The starting design was a 64-residue minibinder that laid two helices against a corrinoid adenosyltransferase from the Terrabacteria group.

Target sequence: MKIYTKKGDHGQTSLLNERVSKTDLRIEINGQIDELLVELAMFIEAIKEKGEDNIYLQLKAIYRDLFKLMSIIADKQKVLNLSINDTDITKLEQTIDSLSAHLPPLNSFIYYMGTKEAMVCQKIRAKVRGVERLMVHLFETDELDERILMYLNRLSDYFYTLGRYLNVLSGYEEEKLIL

Starting binder sequence: GRERLREFLRRLLDEFEEPLVKEFKKRYEELAEKGDPVEVYRFIKLANKFYRAIKKLKRWIDEQ

Predicted complex (target, then binder):
């Protein structure tokens, strides 16, 4: 008899998650955003040390946007009237386009290996996508501005693009992932 | 009697709500500028609890 097997784990995990979900999805989302901010802060310092001033300024603006997002999620009663605006998304899109102008076209998957900073970009991108998935669940039960999801989607695109850009700057050749 | 008290209490809450929300926004901006997520989070929780209490009291008054 296997007492510690799949059924037990799923059942016990489900009960714990149910209690957390009723109260704590916003707490879980903000915990993940806080972790993302810590990782982003470390990355910002690395970019500053490399002298990439335009990227440094871009990343600080994203940090402020994510901090605002954390505040929006915490403000369940909407007392503060905080929002992600169209201009926040448009600025991010313009930045993506500017970086993309320096990149060769890409029609396939690539390996995530690259320079240290480029790989950190892909790590941050993955964390953003994790936050986005949790946010989608929050939208199922709460009325929130859909621009939040638009921003997060664009932000993962930004970090993908930035990682590629940092590889190009360093002369690192992207390696295509052939399946 | 009871109707006049109800109207007075409701007017009092309505008159305090808008300035209170403005003060909450001002304090949020000050704390956010310092960049301490723990303090900002604590403030937002406090502001939300207070605002919820106001809404519950208004609802109770309206139901009397």

All structures and outcomes described here were computed predictions, and none was measured.

The binder covered a target helix and the loop following it. From its first helix, V21, F24 and K25 rested on target V79 or L80, while Y28 hydrogen-bonded to target S71. Its second helix ran from target F67, met by P37 and V40, past the centrally placed I44, to the polar target stretch from D75 to Q77, engaged by N48. This design was the initial running best, and all replacements were made in the binder.

## Trial 1

A32->S changed an alanine that grazed target F67, and R52->H an arginine lying against target Q77. For the binder carrying both, the predicted association was disfavored relative to the running best. Both new residues kept the old contacts, which left the decline unexplained.

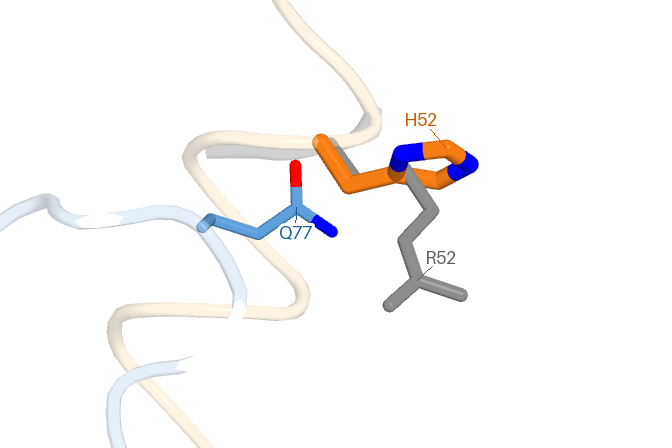
R52->H beside target Q77, with the old side chain gray, the new one orange and the target blue. In every panel, a dashed line is a polar contact in that particular model; a bond that most other predictions lack is treated as absent in the text.

## Trial 2

P37->V and V40->A altered two residues touching target F67, while L46->E lay outside the interface. The variant was predicted to be affinity-lowering. V37 still met F67, but A40 scarcely reached it, and binder R52 left target Q77. Thinner packing may have outweighed the new contacts of binder Y41 with target N30 and M70.

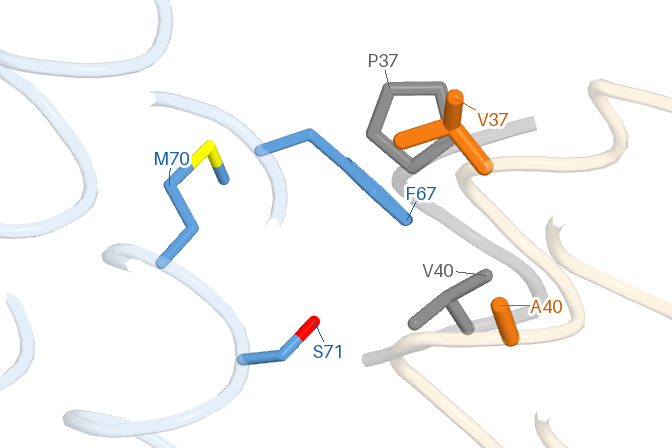
P37->V and V40->A with target F67, M70 and S71.

## Trial 3

G35->T changed a loop residue without a steady partner, and N48->L an asparagine hydrogen-bonded to target D75 and the backbone of K76 and Q77. The pair was likely very detrimental to binding, and no reliable complex emerged. Leucine's side chain cannot form hydrogen bonds, a plausible handicap against this polar loop.

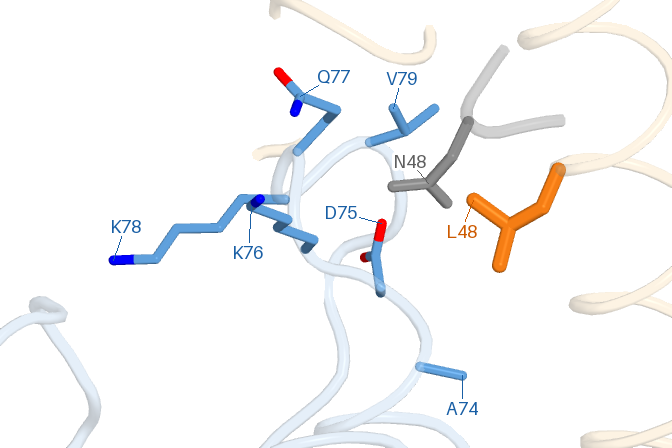
N48->L beside target residues A74 to V79.

## Trial 4

A32->M, Y51->E and R52->N replaced residues that respectively brushed target F67, leaned on V79 and lay against Q77. The binder ended up binding worse in the prediction. M32 packed against F67 and E51 reached both Q77 and V79, while N52 stayed on Q77. Binder V40 lost F67, however, and a carboxylate probably suited the nonpolar V79 less than a ring had.

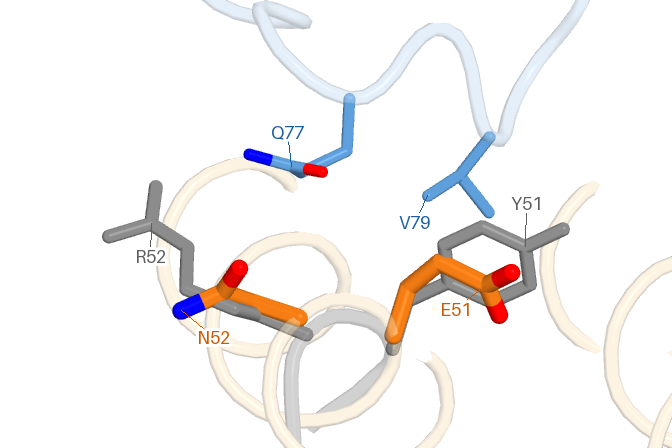
Y51->E and R52->N with target Q77 and V79.

## Trial 5

Y28->K replaced the tyrosine that bonded to target S71 and lay against L80 and L82, and A47->V enlarged a residue just touching target V79. Predicted association was strongly disfavored, and the binder's placement became uncertain. A flexible, charged lysine was probably a poor substitute for a ring beside two leucines, though the valine may also have contributed.

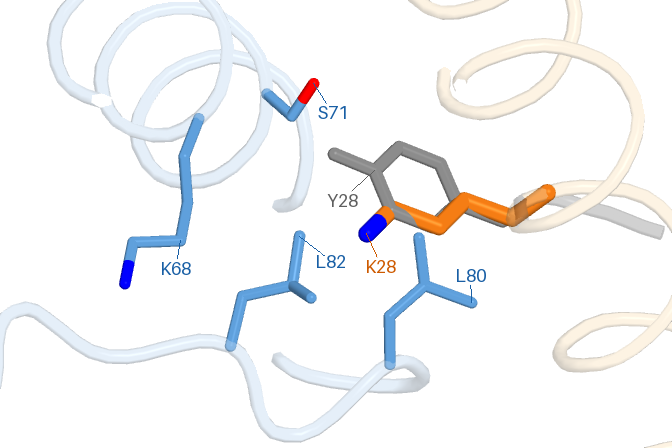
Y28->K, laid onto the earlier design's pose, with target K68, S71, L80 and L82.

## Trial 6

V40->A shortened a side chain on target F67, and Y51->H changed the ring on target V79. The variant was computed to be affinity-lowering, with no dependable pose to inspect. Both replacements reduced nonpolar surface, which may have loosened the two ends of the interface.

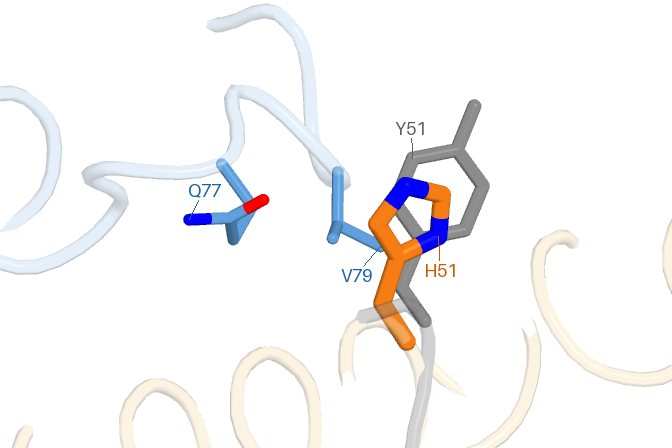
Y51->H with target Q77 and V79.

## Trial 7

I44->R replaced the isoleucine nestled among target S71, A74, D75 and L80, while R52->A trimmed a side chain on target Q77. Together they were likely highly detrimental to binding. The binder could not be placed with confidence, perhaps because a long, charged arginine did not fit the central site.

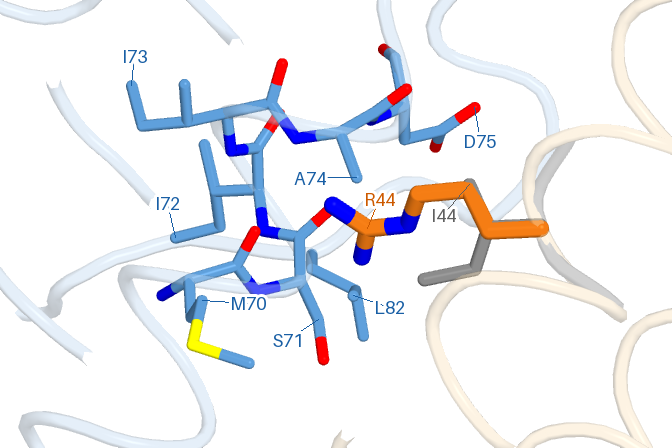
I44->R, laid onto the earlier design's pose, with target M70 to D75 and L82.

## Trial 8

F24->M altered a contact with target V79, N48->Q lengthened the amide bonded to target D75 and the adjoining backbone, and K55->E replaced a hydrogen-bond donor to target Q77. The modelled binder ended up binding far worse and had no well-defined position. Glutamine may have overshot the asparagine's partners, although either other replacement could share responsibility.

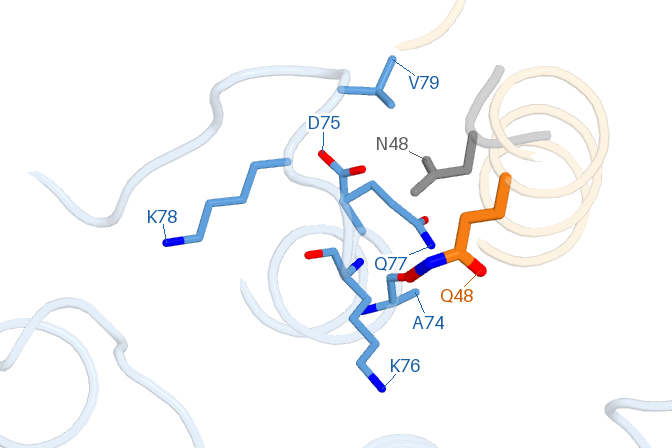
N48->Q beside target residues A74 to V79.

## Trial 9

Y28->F removed the hydroxyl bonded to target S71, and N48->D turned the amide bonded to target D75 into a carboxylate. Computed association was heavily disfavored relative to the running best, and no trustworthy pose remained. Since both shapes were nearly preserved, lost hydrogen bonds and repulsion from D75 were the likely causes.

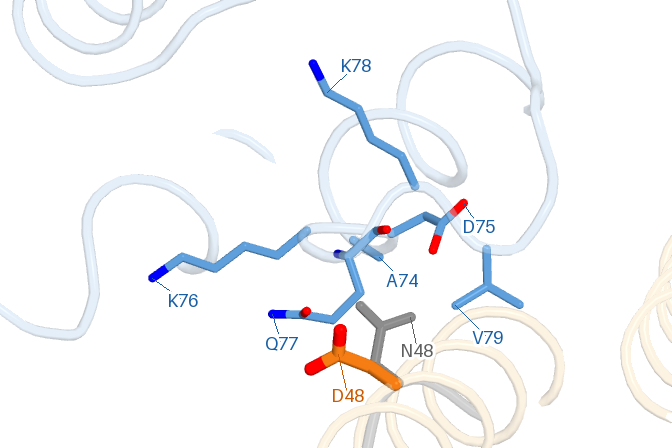
N48->D, laid onto the earlier design's pose, with target A74 to V79.

## Trial 10

K25->R changed a lysine resting on target L80, and I44->T the isoleucine contacting target S71, A74, D75 and L80. The variant was predicted to be affinity-lowering, and its contacts could not be assigned reliably. The smaller, more polar threonine may have underfilled the central site.

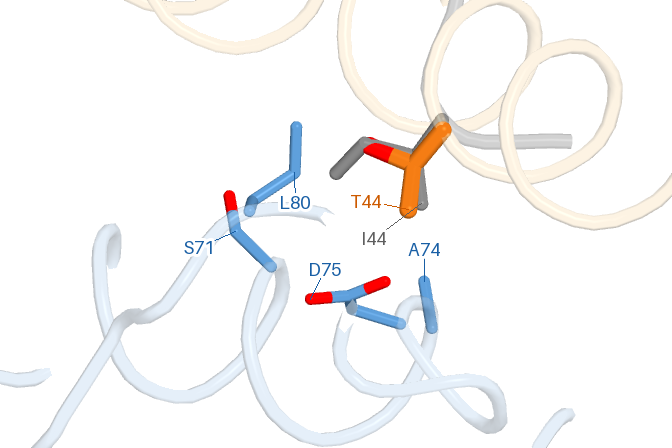
I44->T among target S71, A74, D75 and L80.

## Trial 11

V21->L, K25->R and P37->V changed residues touching target V79, L80 and F67, respectively. The combination was likely beneficial for binding and became the running best. L21 stayed on V79, R25 added target N81 and a hydrogen bond to the V79 backbone, and V37 extended to target M70, although binder R52 left target Q77. The added contacts plausibly explained the gain. K25->R and P37->V had each appeared in a losing variant, which suggested that their companions had caused those losses.

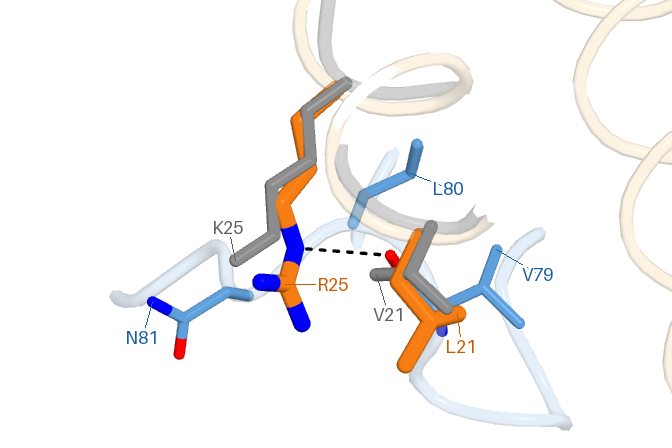
K25->R and V21->L with target V79, L80 and N81.

## Trial 12

L21->Y replaced the leucine on target V79, and V37->W the valine on target F67 and M70. The binder was predicted to end up binding better, and both were carried forward. Y21 kept V79, while W37 spanned target F67, M70, S71 and A74. Binder R25 shifted its hydrogen bonding to the backbone of target L80 and N81 and lay against L82. The broad indole probably covered the target helix more fully, though its effect was not separated from the tyrosine's.

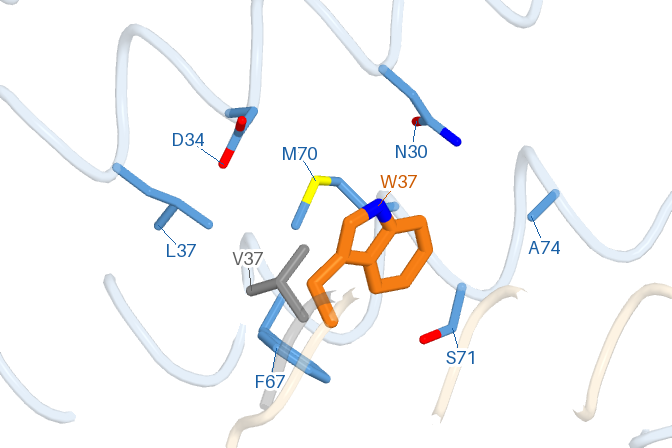
V37->W with target residues including F67, M70, S71 and A74.

## Trial 13

F24->Y added a hydroxyl to the ring on target V79, and Y28->I replaced the tyrosine on target S71, L80 and L82. For this binder, modelled association was strongly disfavored, with no credible arrangement of the complex. Lysine, phenylalanine and isoleucine at position 28 had all accompanied large losses, suggesting that both ring and hydroxyl mattered, although none was tried alone.

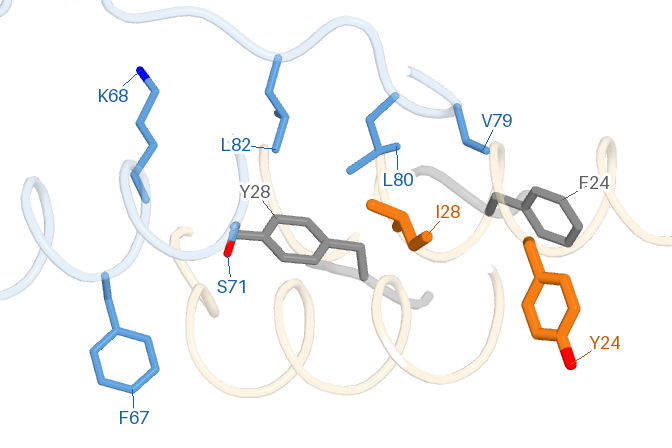
Y28->I and F24->Y with target residues including S71, V79, L80 and L82.

## Trial 14

R25->N shortened the residue bonded to the backbone of target L80 and N81, and I44->H changed the one seated among target S71, A74, D75 and L80. The variant was predicted to be sharply affinity-lowering, and its pose was unresolved. Asparagine may have lacked the reach, while histidine, like arginine and threonine, brought polarity to a position that apparently preferred a hydrocarbon.

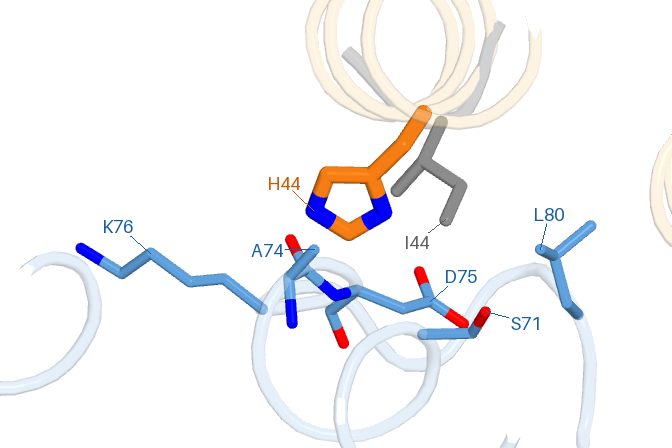
I44->H, laid onto the earlier design's pose, with target S71, A74, D75, K76 and L80.

## Trial 15

G35->L gave a side chain to the loop glycine, which by now grazed target F67, and F50->Q changed a residue with no stable target contact. The pair was likely beneficial for binding and was retained. L35 settled against target Y63, R64 and F67, and binder E33 formed a salt bridge with R64. Q50 stayed off the interface, so the wider footprint was the more plausible explanation.

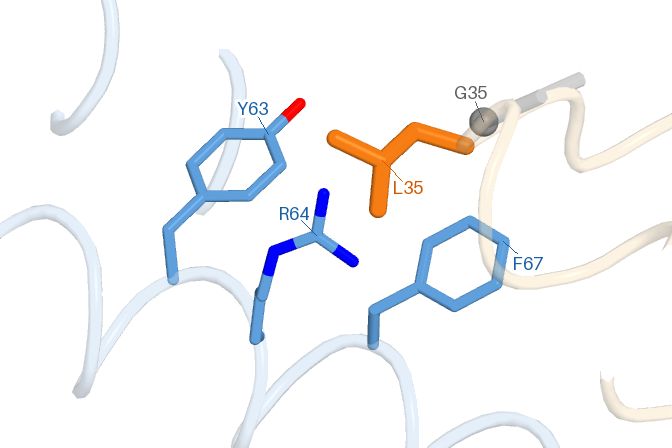
G35->L with target Y63, R64 and F67.

## Trial 16

Y21->L and W37->V restored smaller residues in place of the rings on target V79 and on target F67, M70, S71 and A74. The binder ended up with worse predicted binding, and the rings were kept. L21 held V79, but V37 reached only F67 and M70, and binder R25 returned to its earlier contacts. This reversal supported the value of the aromatic pair without separating its members.

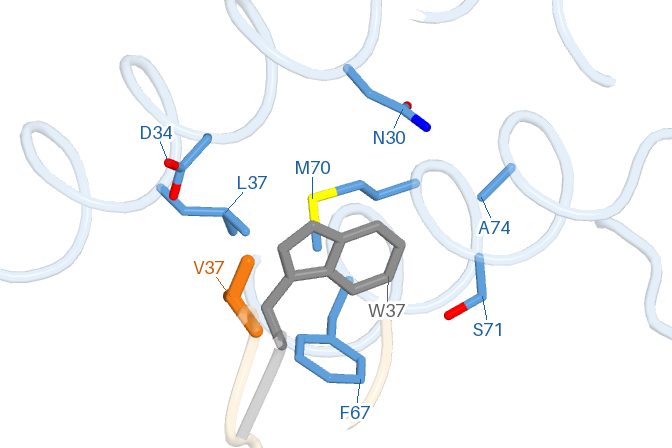
W37->V with target residues including F67, M70, S71 and A74.

## The final design and the target's preferences

The best design overall came from trial 15 and was predicted to bind far better than the start. It carried V21->Y, K25->R, G35->L, P37->W and F50->Q.

Final binder sequence: GRERLREFLRRLLDEFEEPLYKEFRKRYEELAEKLDWVEVYRFIKLANKQYRAIKKLKRWIDEQ

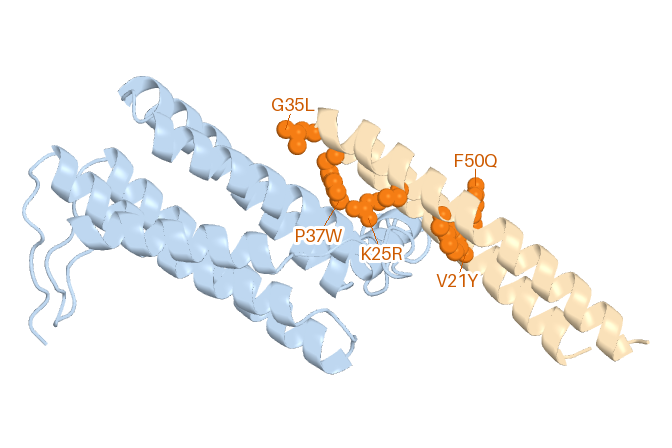
The final complex, with the target pale blue, the binder pale orange and the side chains that differ from the start as orange spheres.

Because replacements always came in groups, preferences at single positions remained inferences. At the centre, the predictions favored binder Y28, offering a ring and a hydroxyl around target S71, a branched nonpolar I44 beside it, and the short amide of N48 bonded to target D75 and the loop backbone. Around this core they favored broader coverage: a large aromatic at binder position 37 over the target helix, paired with tyrosine at 21 on target V79, a long hydrogen-bond donor at 25 for the target loop, and leucine at 35 near target Y63 and F67, with binder E33 facing target R64.

The predictions disfavored variants with polar or charged residues at binder position 44, a missing ring or hydroxyl at 28, or altered length or chemistry at 48. Less severely, they argued against shrinking binder V40 away from target F67 or exchanging binder Y51 for a smaller polar residue beside target V79.